The target is a nucleotidyltransferase from the Terrabacteria group.

Target sequence: MLRDIAVGDRPLARGRLIAEIRAFLRRTGATEAILFGSYARGEARTWSDVDLIVISPRFQNLRFLDRLPALYDAWSILRPYPELLAYTPEEFEEARKQLGIERVAYREGIRITVDQPEAT

Starting minibinder: SLMVLEKLHAGHKTIAKVIRQQIAKGQEVDPDDWEVLLNFFKNLGKNNGYTELGDIFDRILKVLQKRPPASEILKAVSDFEKEFEEVYKRNQ

Every structure and binding outcome here is a computer prediction, not a measurement.

## Round 1

What does E6K+K17E+V18A+F40L do to the starting design, our first template? On binder helix 1, Glu6 grazes target Tyr81, Lys17 forms a salt bridge with Glu83, and Val18 brushes Phe64, Leu65 and Leu85. On helix 2, Phe40 packs against target Pro69, Tyr72 and Asp73.

Prediction: Binding is greatly reduced, and the binder cannot be placed reliably. Charge reversal near Glu83 and loss of the aromatic ring are plausible causes, but neither is isolated.

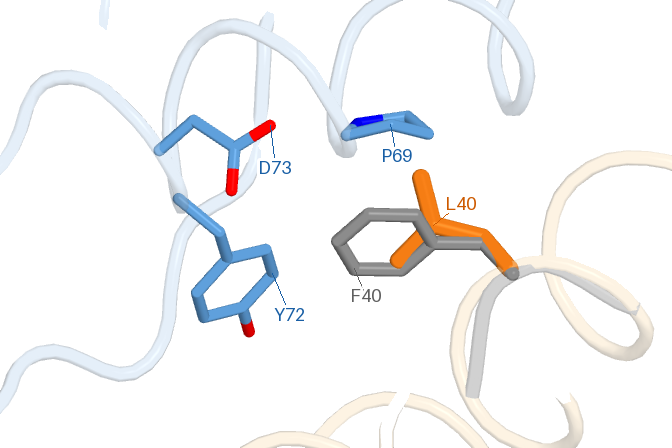
F40L, overlaid on the template's pose, beside target Pro69, Tyr72 and Asp73, with the old side chain gray, the new one orange and target residues blue. The close-ups each come from a single predicted structure, whose polar contacts are dashed; the description keeps to bonds found in a majority of the models.

## Round 2

Binder Asp33, on helix 2, forms a salt bridge with target Arg63. How does D33G fare?

Prediction: The mutation is predicted to stabilize the complex and joins the template. Gly33 only grazes target Arg63, Leu65 and Asp66. The contacts do not explain the gain, though removing a negative charge near Asp66 may help.

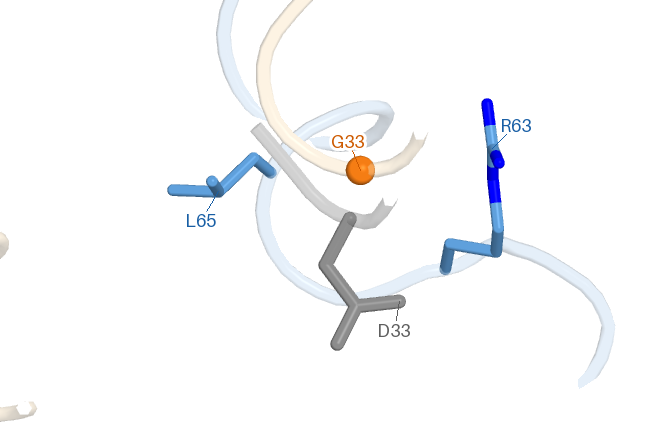
D33G with target Arg63 and Leu65.

## Round 3

On helix 1, binder Lys13 lies against target Asp49 and Glu83, forming a salt bridge with Asp49. What follows from K13M?

Prediction: The variant is predicted to bind more weakly, so Lys13 stays. Methionine still touches Glu83 but loses Asp49, suggesting that this acidic patch needs charge as well as length.

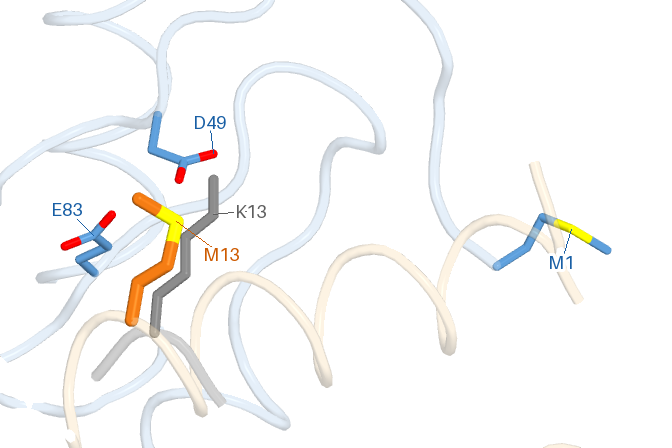
K13M with target Met1, Asp49 and Glu83.

## Round 4

What happens with F40M, at the binder ring that rests on target Pro69, Tyr72 and Asp73?

Prediction: It falls far behind in the prediction and is dropped. Met40 keeps Pro69 and Tyr72 but loses Asp73. Elsewhere, binder Val36 shifts from target Asp66 to Pro69, and binder Asp32 loses its backbone hydrogen bond with Arg63. New packing of binder Lys7 and Val18, on target Leu2 and Phe64 respectively, does not compensate. A flexible chain probably supports this interface less well than a flat ring.

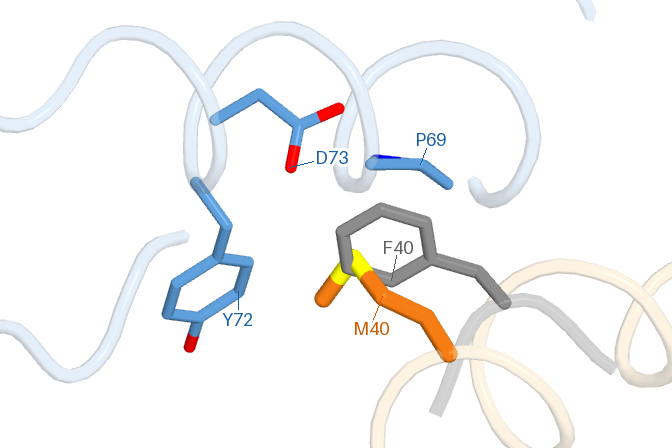
F40M with target Pro69, Tyr72 and Asp73.

## Round 5

In the template, binder Lys17 forms salt bridges with target Asp51 and Glu83 and touches Ile101. What is the effect of K17Q?

Prediction: Predicted binding is sharply reduced, and the template stands. Gln17 retains only the Ile101 contact. A neutral amide apparently cannot replace a positive charge between these carboxylates.

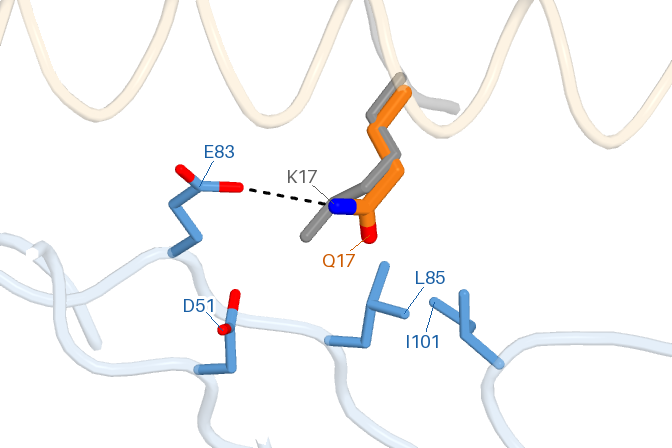
K17Q with target Asp51, Glu83, Leu85 and Ile101.

## Round 6

Binder Leu44, on helix 2, has no lasting contact with the target. What does L44V do?

Prediction: It comes out ahead in the prediction and is carried forward with D33G. Val44 makes no lasting contact either, so the interface offers no explanation. The smaller side chain may alter packing within the binder.

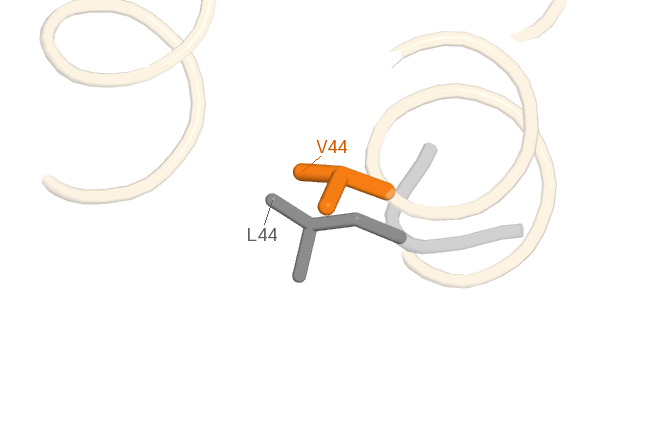
L44V, with no target residue near enough to be drawn.

## Round 7

How does F40L fare alone, replacing the binder ring that packs against target Pro69, Tyr72 and Asp73?

Prediction: It is predicted to destabilize the complex severely, so Phe40 remains. Leu40 reaches only Pro69. Binder Val18 gains target Phe64, but binder Lys7 loses its salt bridge with Asp73, while Gln21 and Asp32 lose hydrogen bonds with target Ile101 and Arg63 respectively. As with methionine, hydrophobicity alone seems insufficient: the ring may help seat both helices.

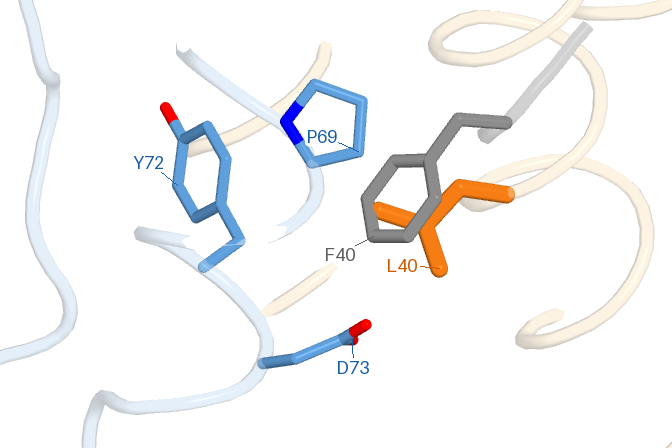
F40L with target Pro69, Tyr72 and Asp73.

## Round 8

Binder Leu2 brushes target Leu78, Lys13 pairs with Asp49 and touches Glu83, Val36 rests on Asp66, and Phe40 covers Pro69, Tyr72 and Asp73. What comes of L2F+K13E+V36I+F40N?

Prediction: Predicted binding is greatly reduced, with no trustworthy pose, and the set is discarded. An acid facing acids and a small polar replacement for the ring could both contribute, though their effects cannot be separated.

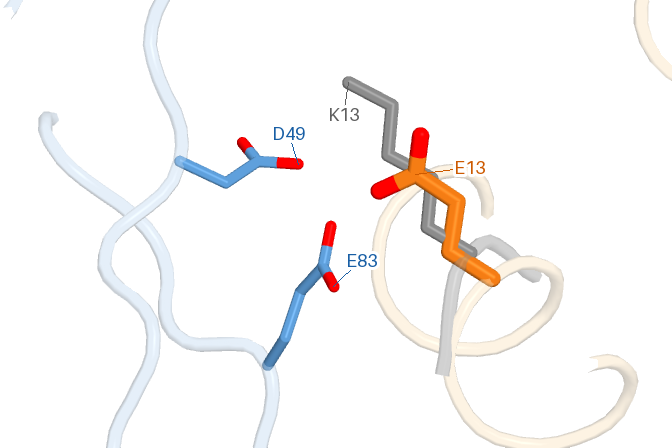
K13E with target Asp49 and Glu83.

## Round 9

What about L2V+W34V+L37F+F40K? Binder Leu2 grazes target Leu78. Along helix 2, Trp34 packs on target Leu65, Leu37 on Leu65, Leu68 and Pro69, and Phe40 on Pro69, Tyr72 and Asp73.

Prediction: The variant lands far behind in the prediction, and the template holds. Its placement is too uncertain to read contacts from. Reshaping so much of the hydrophobic face, while adding a charge, probably spoils the fit.

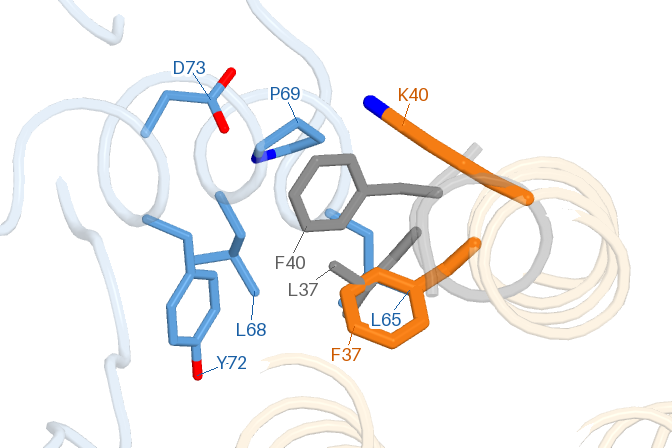
L37F+F40K with target Leu65, Leu68, Pro69, Tyr72 and Asp73.

## Round 10

Binder Met3 touches target Leu2 and Leu78, Val36 touches Asp66, Phe40 lies on Pro69, Tyr72 and Asp73, and Phe41 also meets Tyr72. How does M3Q+V36I+F40Y+F41I compare?

Prediction: It is predicted to bind more weakly and is not kept. Tyr40 preserves the ring's packing and adds a hydrogen bond to target Asp73, and Ile36 still meets Asp66. However, Gln3 loses Leu78 and Ile41 loses Tyr72. These losses may outweigh the new bond.

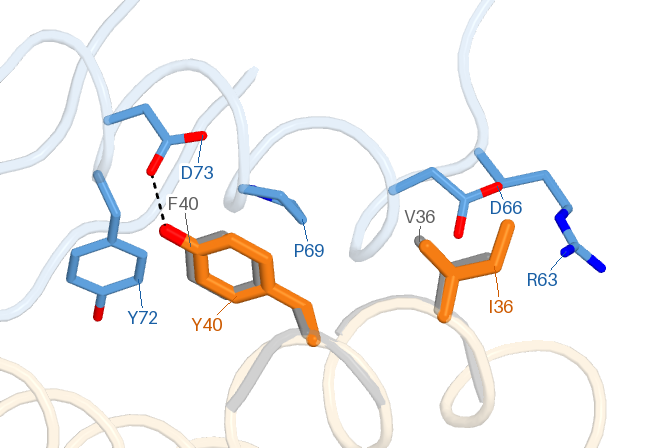
F40Y+V36I with target Arg63, Asp66, Pro69, Tyr72 and Asp73.

## Round 11

Binder Lys25, on helix 1, forms a salt bridge with target Glu102. What does K25I change?

Prediction: Predicted binding is reduced, so the template keeps lysine. Ile25 makes no sustained target contact, probably lacking both the reach and the charge to engage Glu102.

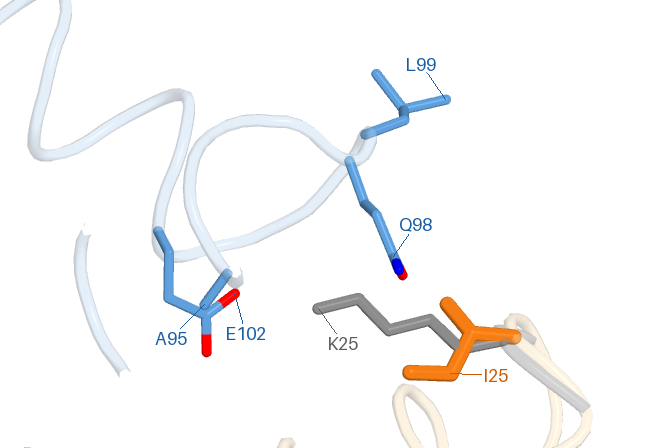
K25I with target Ala95, Gln98, Leu99 and Glu102.

## Round 12

What is the result of M3R+K25R+F40Y+N47K? Binder Met3 packs on target Leu2 and Leu78, Lys25 pairs with Glu102, Phe40 rests on Pro69, Tyr72 and Asp73, and Asn47 has no steady contact.

Prediction: Predicted binding is improved, and all four mutations enter the template. Arg3 hydrogen-bonds to the backbone of target Ser76 and packs on Tyr81. Arg25 keeps the Glu102 salt bridge, lies against Gln98, and hydrogen-bonds to Gln98 and the Leu99 backbone. Tyr40 retains its packing and bonds to Asp73, while Lys47 has no steady partner. The added hydrogen bonds plausibly help, but no single mutation can take the credit, and Tyr40 also appears in the unsuccessful round 10.

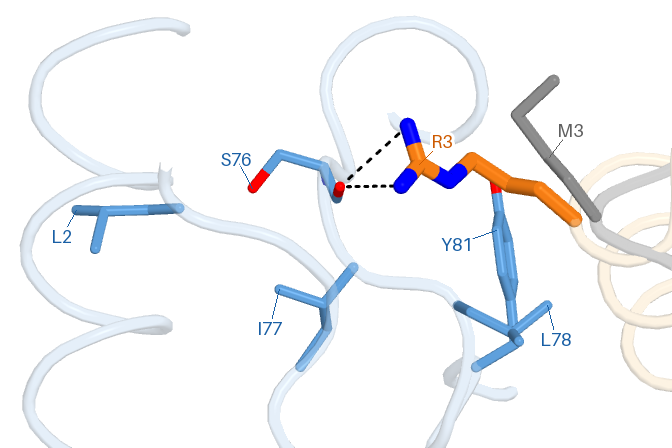
M3R with target Leu2, Ser76, Ile77, Leu78 and Tyr81.

## Round 13

Binder Ala10, on helix 1, sits against target Tyr81. How does A10R fare?

Prediction: It is predicted to destabilize the complex, and Ala10 stays. Arg10 touches target Tyr81, Pro82 and Glu83 and forms a salt bridge with Asp49, but binder Lys13 loses its hold on Asp49. The arginine seems to displace an existing partner, so the extra contacts come at a cost.

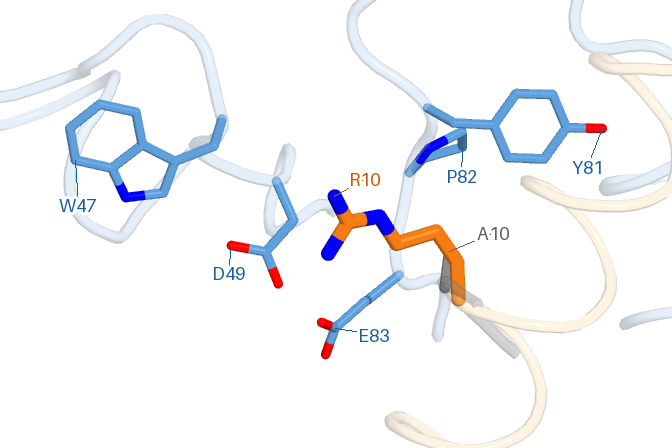
A10R with target Trp47, Asp49, Tyr81, Pro82 and Glu83.

## Round 14

On helix 1, binder Lys7 packs against target Tyr72 and Tyr81 and forms a salt bridge with Asp73. What does K7R do?

Prediction: Predicted binding is essentially unchanged, and the template retains Lys7. Arg7 keeps those contacts and adds a hydrogen bond to Tyr81. Either long, positive side chain appears to suit the site.

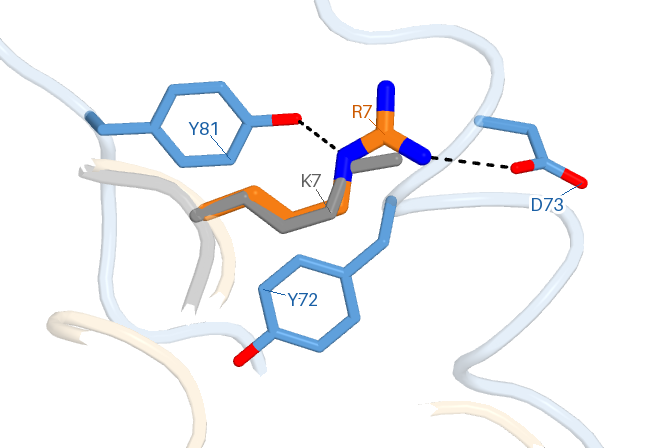
K7R with target Tyr72, Asp73 and Tyr81.

## Round 15

Binder Thr14, on helix 1, hydrogen-bonds to target Tyr72. What follows from T14N?

Prediction: The variant comes out about level in the prediction and is not adopted. Asn14 keeps that bond, touches target Glu83 and bonds to the Leu84 backbone. The cost of shedding water from these polar groups may offset the added contacts.

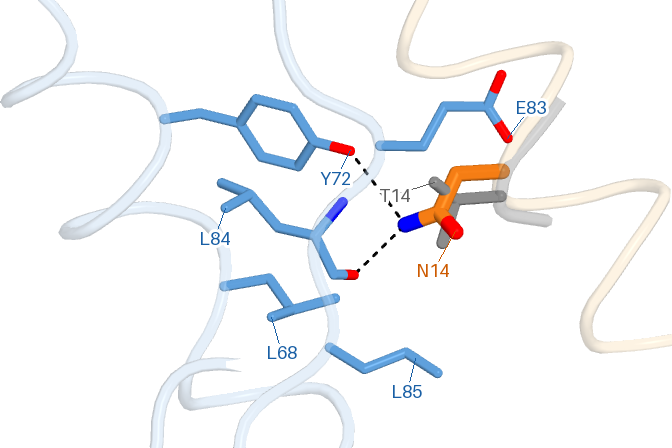
T14N with target Leu68, Tyr72, Glu83, Leu84 and Leu85.

## Round 16

What happens with V36T, where the binder's valine rests against target Asp66?

Prediction: It is predicted to bind about as tightly as the template, which keeps Val36. Threonine preserves the packing and adds a hydrogen bond to Asp66. Its valine-like shape may matter more than its hydroxyl.

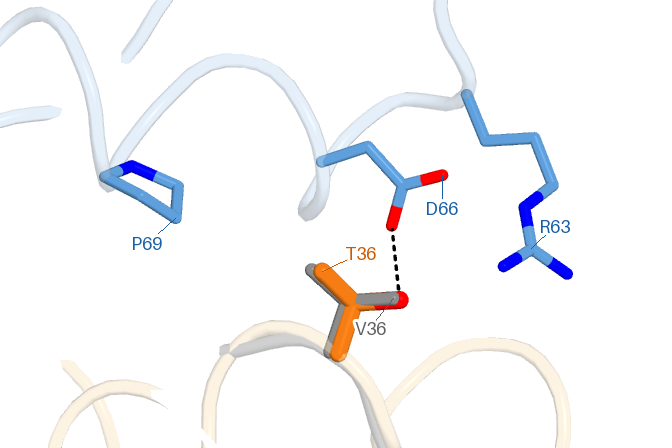
V36T with target Arg63, Asp66 and Pro69.

## Round 17

Binder Glu6 touches target Tyr81, and Lys7 meets Tyr72, Tyr81 and Asp73. Arg25 engages target Gln98, Leu99 and Glu102, and Asp32 makes a backbone hydrogen bond with Arg63. How does E6D+K7E+R25K+D32Y compare?

Prediction: It is predicted to bind much more weakly and is set aside. Glu7 keeps its packing but puts a negative charge beside target Asp73. Asp6 only grazes the target, Lys25 keeps just Glu102, and Tyr32 preserves the backbone bond. Binder Lys13 shifts toward target Glu83, while binder Leu2 and Ala10 lose their packing. Repulsion at Asp73 is a likely contributor, though it is not isolated.

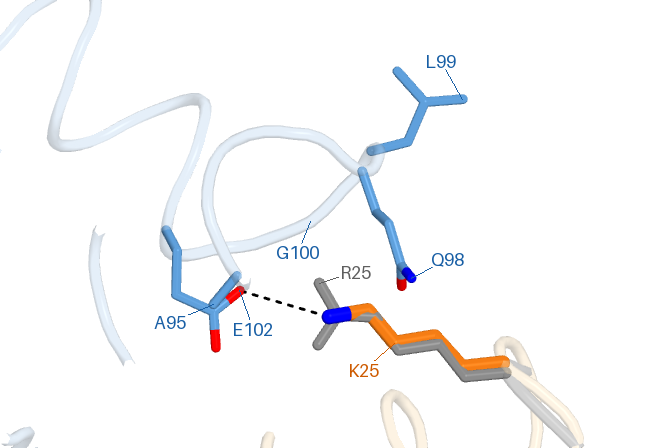
R25K with target Ala95, Gln98, Leu99, Gly100 and Glu102.

## The final design

The best design is the round 12 template, carrying M3R+K25R+D33G+F40Y+L44V+N47K. It is predicted to bind far more tightly than the start, with a confidently modelled interface.

Final sequence: SLRVLEKLHAGHKTIAKVIRQQIARGQEVDPDGWEVLLNYFKNVGKKNGYTELGDIFDRILKVLQKRPPASEILKAVSDFEKEFEEVYKRNQ

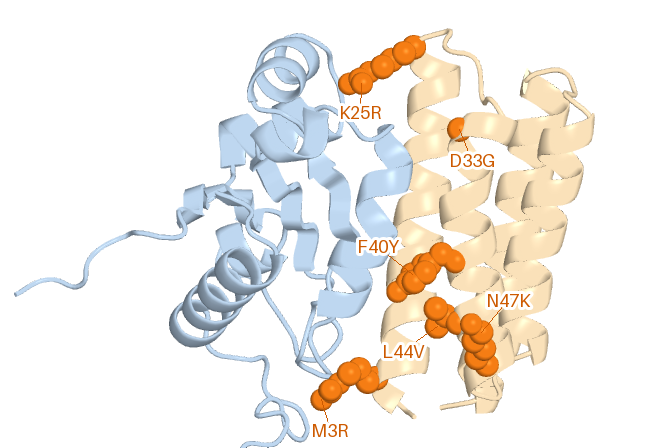
The final complex, with the target pale blue, the binder pale orange and side chains that differ from the start as orange spheres.

## What does this target want from a binder?

On helix 1, the predictions favor long, positive side chains facing the target's acids: binder position 7 at Asp73, 13 at Asp49, 17 at Asp51 and Glu83, and 25 at Glu102. Lysine or arginine serves at 7, while the arginines at 3 and 25 are supported only as part of a combination. Alanine is preferred to arginine at 10, and a small hydrogen-bonding residue suits 14.

On helix 2, they favor phenylalanine or tyrosine at 40, against target Pro69, Tyr72 and Asp73. Binder Trp34, Leu37 and Phe41 complete the hydrophobic face, though none is tested alone. Valine or threonine fits at 36. Glycine at 33 and valine at 44 are favored for reasons the contacts leave unclear.

The predictions argue against removing the ring at 40, neutralizing or reversing the positive charges facing the target's acids, and crowding an existing salt bridge. An extra hydrogen bond alone does not guarantee tighter predicted binding.